# Mutating a minibinder against an isochorismatase family protein

The target is an isochorismatase family protein from Bacteroidota, possibly a single domain of it.

Target sequence: MHKSVAPTGPEKVITKNNPNSFRETELMDYLKENNISNLVITGMMTDVCVAATTRAAMDLGFENTIISDAVTTRNRELHGKSLPANRVTETYLAGLNVLGGLYSKVESTEDFLK

Starting binder sequence: EDEDEDDPYALLAKLFNEENGVYIFRKKNAIKLVKLAKGLAQGEVDEEEVLEEFREILREDDEDDDDGDVVILDVF

Every structure and outcome described here is a computed prediction, and none is a measurement.

1. With L15F/I24L/D67Q in place, the target is predicted to be engaged about as well as by the starting design. Binder positions 15 and 67 make no lasting contact before or after. On the binder's first strand, leucine 24 keeps the isoleucine's backbone hydrogen bonds and packing and also reaches target L27, while binder N20 loses a backbone bond to target K16. The starting sequence remains the working design.

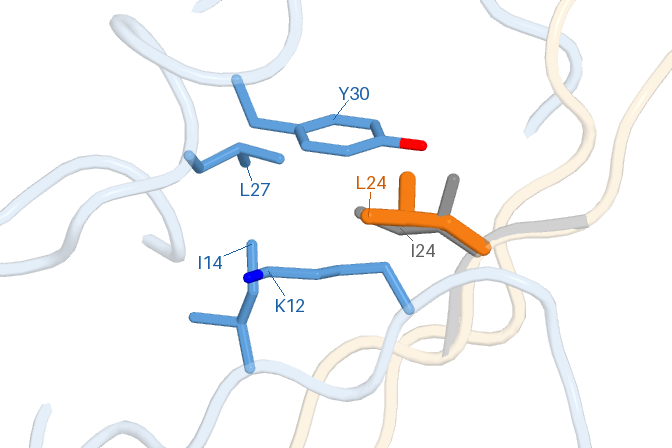
I24L beside target K12, I14, L27 and Y30, with the old side chain in gray, the new one in orange and target residues in blue. Dashes in these pictures mark polar contacts in a single prediction; the discussion ignores those that don't recur across predictions.

2. The change I24L/L58Y leaves the binder's modelled hold on the target neither tighter nor looser. Leucine 24 again adds target L27. In the binder's third helix, tyrosine 58 lies against target T8, G9 and P10, where leucine met P7 and G9. These substitutions seem merely to trade one adequate packing arrangement for another, and neither is kept.

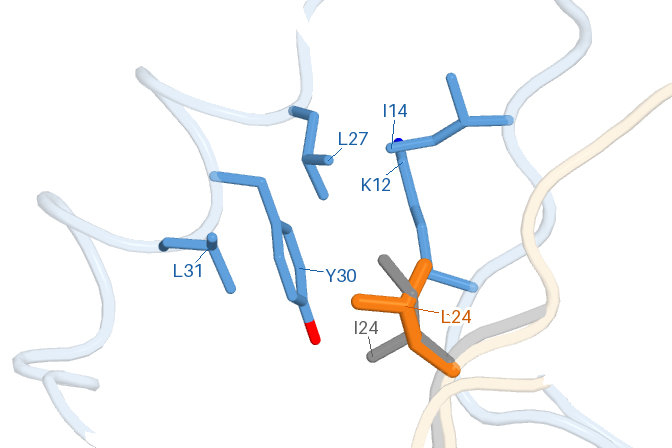
I24L among target K12, I14, L27, Y30 and L31.

3. When D69F/V75L is introduced, the predicted complex is about as tight as before. On the binder's second strand, phenylalanine 69 gives up the aspartate's hydrogen bond to target N38 but packs against both N38 and V40. Leucine 75 rests on target G43, whereas valine only grazed nearby residues. The added packing may just offset the lost bond. The working design stays the same.

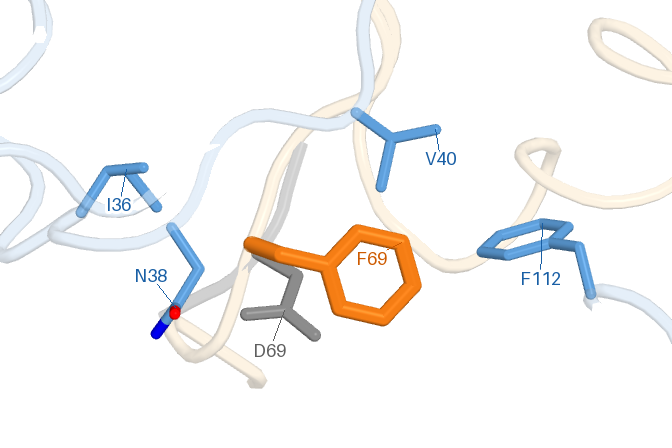
D69F near target I36, N38, V40 and F112.

4. When E5Q/D69W is introduced into the working design, predicted binding improves. Binder position 5 stays clear of the target. Tryptophan 69 covers target N38 and V40, as phenylalanine did, and its larger ring also reaches target F112. Covering that hydrophobic surface is the likely benefit, although E5Q is not tested separately. Both mutations carry forward.

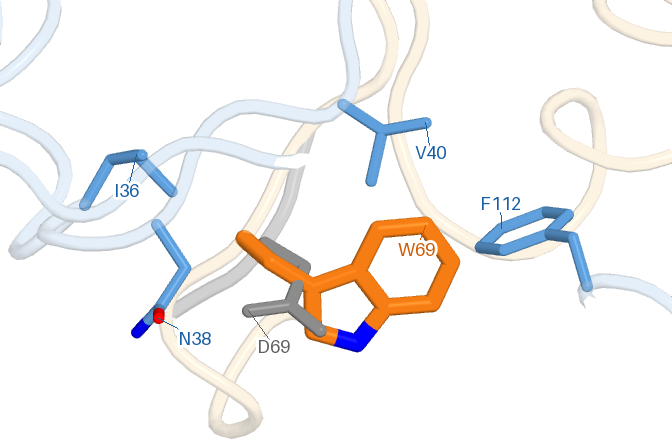
D69W with target I36, N38, V40 and F112.

5. Following G21D/K38R, predicted binding is reduced. Binder position 21 only skims target I14, T15 and K16 as either residue. In the second helix, arginine 38 adds packing on target A70 but lacks the lysine's salt bridge to target D69. Binder I72 also shifts from target I41 to L39, and binder L73 leaves target T42. Either the missing charge pair or strain from replacing a flexible glycine could be responsible. The variant is dropped.

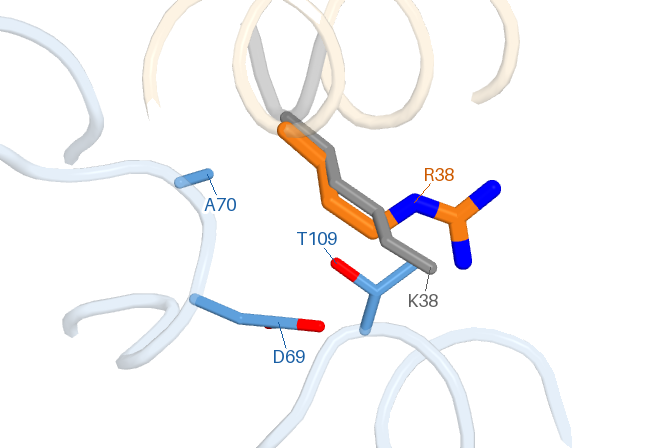
K38R alongside target D69, A70 and T109.

6. For V34A/I72S, predicted binding deteriorates sharply, and no reliable bound structure emerges. In the working design, binder V34 sits against target T109 and F112, while binder I72 packs on target I41 and pairs its backbone with target V40 and T42. Shrinking both side chains, and making one polar, probably removes hydrophobic support from helix and strand at once. Neither mutation is kept.

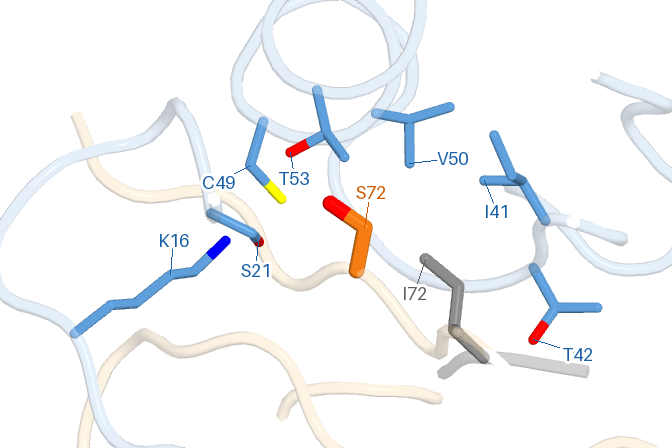
I72S, with the variant laid onto the earlier design's pose, near target I41, T42, C49, V50 and T53.

7. With Y23R/E60I in place, the target is predicted to be engaged better than by the working design. Arginine 23 preserves the tyrosine's packing on target V13 and adds a salt bridge to target E11, a plausible source of the gain. Isoleucine 60 just brushes target P10. The binder's first helix also resettles, with Y9 moving toward target R74 and L12 meeting target M44. This variant becomes the working design.

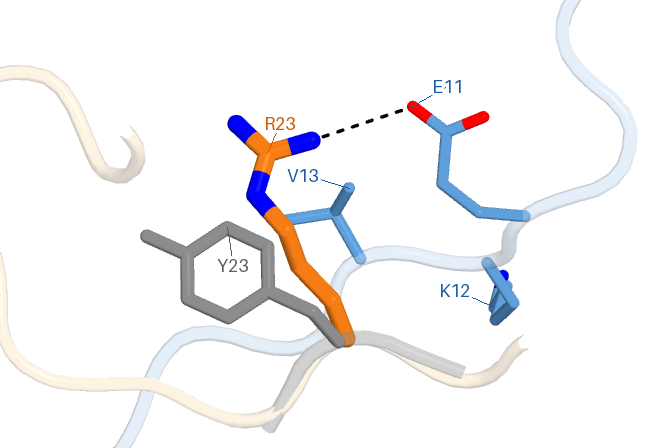
Y23R next to target E11, K12 and V13.

8. The change Q42N/W69F/D74N greatly loosens the predicted hold, leaving the binder's placement uncertain. Binder Q42 had hydrogen-bonded to the backbone of target D69, and W69 had reached target F112. Binder D74 had formed a salt bridge with target K16 and hydrogen bonds to target S21 and T53. Asparagine cannot supply that charge, which makes D74N a strong suspect, but the other two side chains also shrink. The variant is discarded.

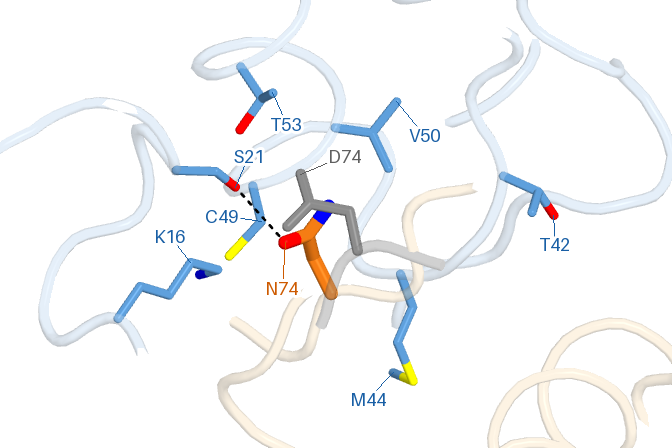
D74N surrounded by target K16, S21, T42, M44, C49 and T53.

9. When G21A/V75L is introduced, the modelled complex is weaker. Alanine 21 makes only glancing contact with target residues V13 to K16, leucine 75 packs on target M44, and binder D62 loses touch with target P10. V75L was part of a neutral variant earlier, whereas both replacements of binder G21 accompany declines, hinting that the glycine matters. The working design is unchanged.

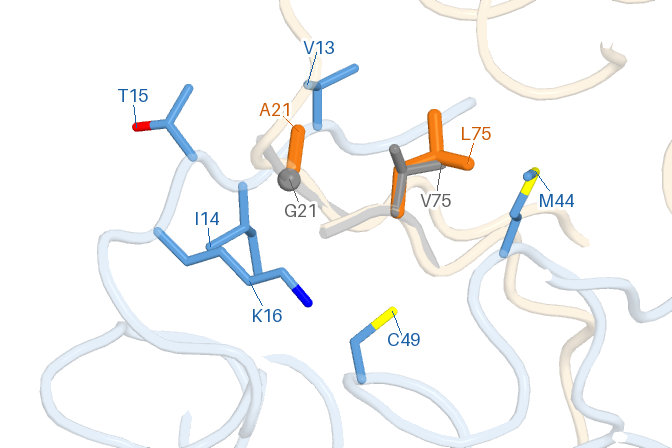
G21A and V75L with target V13, I14, T15, K16, M44 and C49.

10. When D2N/A13R/I72L is introduced into the working design, predicted binding improves. Binder positions 2 and 13 have no persistent target contact in either form. Leucine 72 retains the backbone bonds to target V40 and T42 but loses the packing on target I41. The contacts do not explain the gain. All three mutations carry forward.

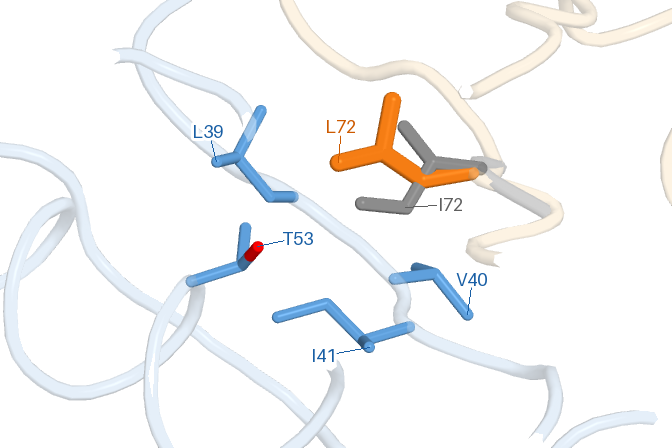
I72L near target L39, V40, I41 and T53.

11. Following R23S/R59K/G68V, predicted binding is greatly reduced, and the model settles on no trustworthy complex. Serine is uncharged and probably too short to replace binder R23 against target E11 and V13. Binder G68 had paired its backbone with target S37 and N38, and a branched, nonpolar valine may fit that polar turn poorly. Binder R59 had no regular contact. The causes cannot be separated, and none of the mutations is kept.

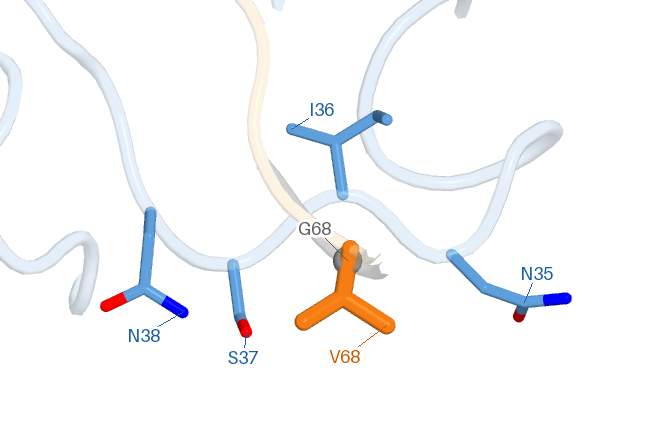
G68V beside target N35, I36, S37 and N38.

12. For Y9F/N20M/F76A, predicted binding deteriorates. Phenylalanine 9 adds contact with target T73, and methionine 20 adds packing on target K16, N17 and N18. Alanine 76 keeps its backbone bond to target M44 and its contact with C49, but gives up the ring's coverage of target K16 through P19. Binder D7 also loses its salt bridge to target R74. The new contacts apparently fail to repay these losses, so the variant is set aside.

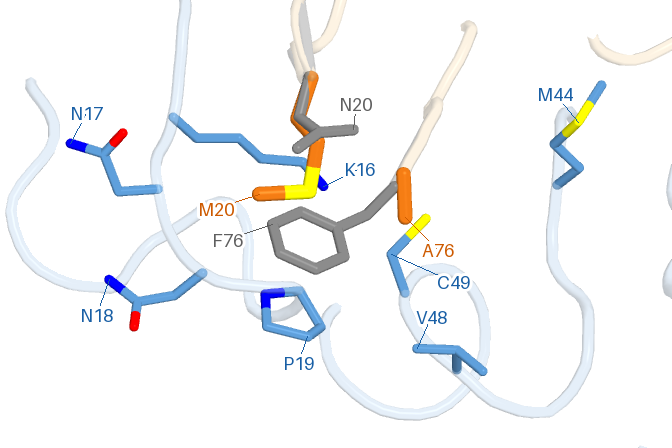
F76A and N20M around target K16, N17, N18, P19, M44 and C49.

13. With G21A/K38A in place, the target is predicted to be engaged less well than by the working design. Alanine 21 now rests on target T15. Alanine 38 touches target D69 and A70 but cannot span the distance to T109, and it offers no positive charge near the acidic D69. Both positions have figured in earlier declines, so either could contribute. Neither mutation is retained.

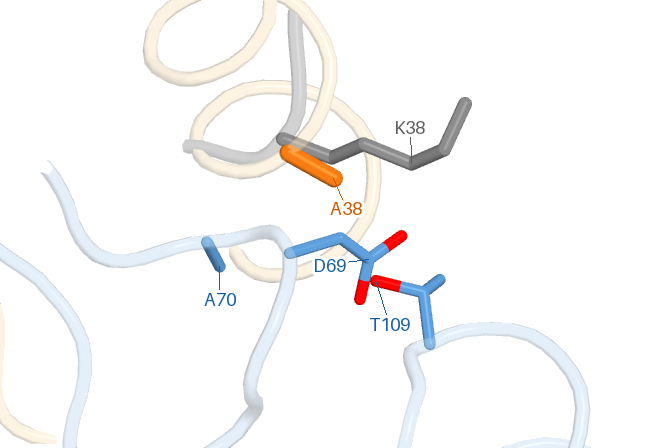
K38A facing target D69, A70 and T109.

14. The change K35V/D74I/F76Y makes the modelled hold much looser. Valine 35 hardly reaches target L113, on which the lysine packed. Isoleucine 74 preserves the backbone pairing but loses the salt bridge to target K16 and the hydrogen bonds to S21 and T53. Tyrosine 76 swings from the target's K16 to P19 loop toward M45 and V48. As in variant 8, a large loss accompanies removal of binder D74, suggesting that this polar site needs the carboxylate. The variant is dropped.

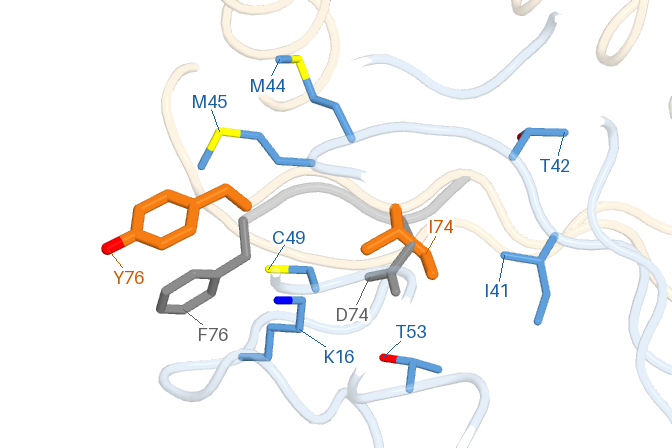
D74I and F76Y with target K16, T42, M44, M45, C49 and T53.

15. When D6L/A37V/F54Y/G68D is introduced, the predicted complex is much tighter. Binder positions 6 and 54 remain off the interface. Valine 37 keeps the alanine's contact with target T42 and extends to target A70. Aspartate 68 preserves the backbone bonds to target S37 and N38 and adds a hydrogen bond to N38, so this position need not be glycine. Fuller packing and the new polar bond plausibly outweigh some packing lost elsewhere, though no mutation is isolated. All four enter the working design.

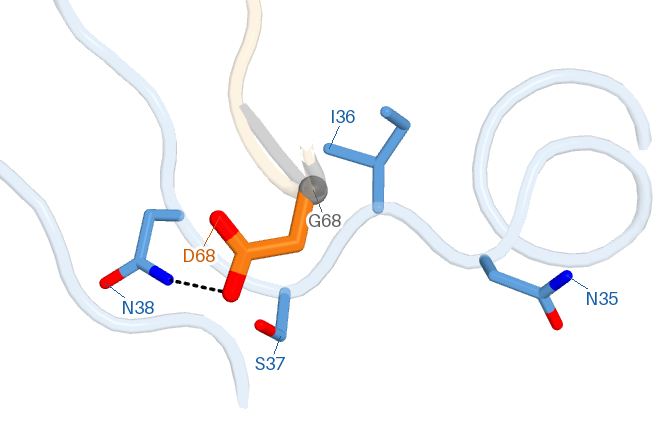
G68D against target N35, I36, S37 and N38.

16. When N29R/L73V is introduced into the working design, predicted binding holds steady. Arginine 29 reaches target P10, where asparagine had no stable contact. Binder position 73 lies only lightly against target T42 as either leucine or valine. These contacts seem peripheral, and small packing shifts elsewhere bring no net benefit. The working design stays as it is.

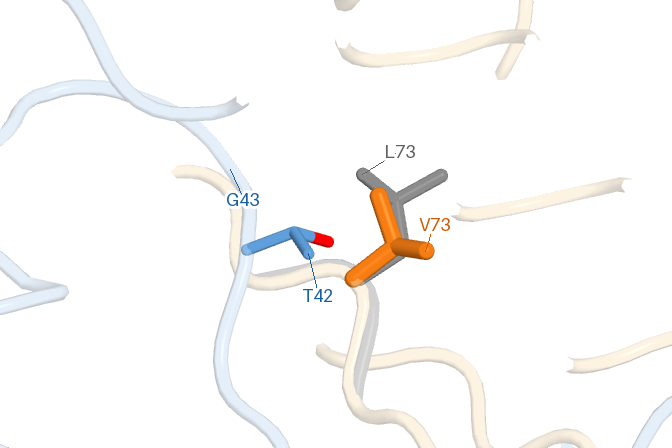
L73V close to target T42 and G43.

17. Following G21A/A41V/Q42R, predicted binding is reduced. Alanine 21 again only grazes the target. Valine 41 adds target V71 to its contacts, but arginine 42 loses the glutamine's packing and hydrogen bond at target D69, and binder V37 parts from target T42. Bulkier residues may unseat the second helix, although G21A clouds that reading. The variant is not kept.

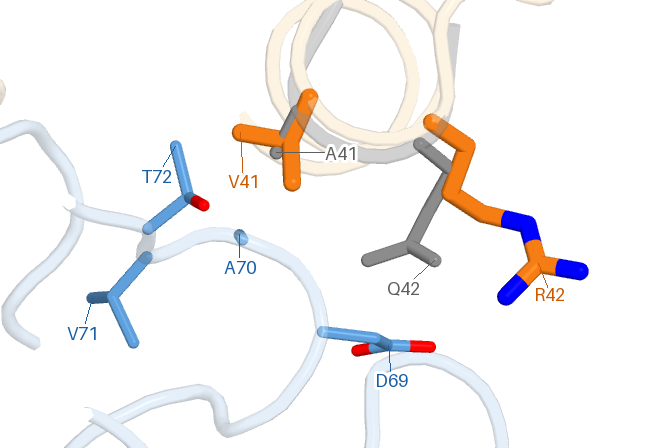
A41V and Q42R along target D69, A70, V71 and T72.

18. For P8G/V70A, predicted binding deteriorates sharply. Glycine 8 loses the proline's packing on target T72. Alanine 70 still touches target I36 and keeps its backbone bonds, but with less hydrophobic bulk. Binder W69 leaves target V40, V37 leaves target T42, and Q42 loses its hydrogen bond. A more flexible helix start and a less filled strand interface may together loosen the fit. Neither mutation carries forward.

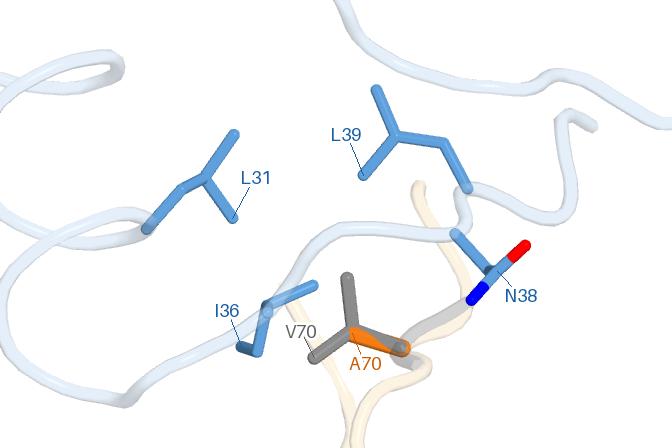
V70A near target L31, I36, N38 and L39.

The best design overall is variant 15, which is predicted to bind far better than the start and has a confidently modelled interface. It carries D2N/E5Q/D6L/A13R/Y23R/A37V/F54Y/E60I/G68D/D69W/I72L.

Final binder sequence: ENEDQLDPYALLRKLFNEENGVRIFRKKNAIKLVKLVKGLAQGEVDEEEVLEEYREILRIDDEDDDDDWVVLLDVF

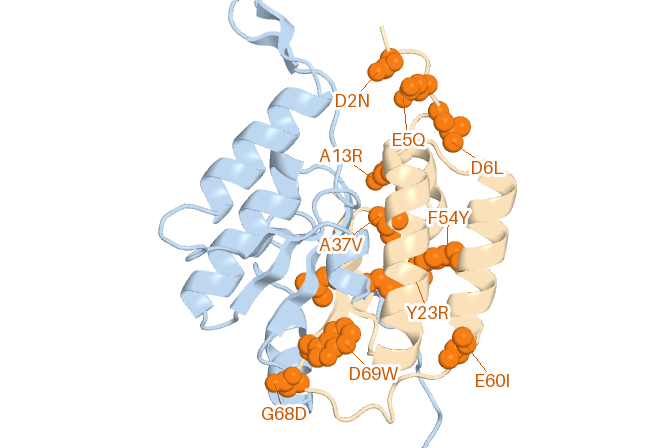
The whole final complex, with the target in pale blue, the binder in pale orange and side chains that differ from the start as orange spheres.

For this target, the predictions favor a binder whose residues 68 to 76 pair their backbone with target S37 to M44. Along that stretch they favor aspartate at 68 to hydrogen-bond with target N38, tryptophan at 69 to cover target V40 and F112, and sizeable aliphatic residues at 70 and 72. Aspartate 74 suits the polar site formed by target K16, S21 and T53, and phenylalanine 76 covers the adjoining loop.

On the binder's second helix, the models favor valine at 34 and 37 for hydrophobic packing, lysine at 35 and 38 to reach target L113 and T109, and glutamine at 42 for the backbone of target D69. On the first strand they favor arginine at 23, although its salt bridge to target E11 is absent from the final model. Binder positions 24, 58 and 73 appear more forgiving.

The predictions argue against removing the charge at binder position 74, shrinking the hydrophobic side chains at 34, 70, 72 and 76, or replacing glycine 21, where every substitution accompanies a decline. Because each variant combines mutations, these preferences remain inferences, and extra contacts alone do not reliably mean tighter predicted binding.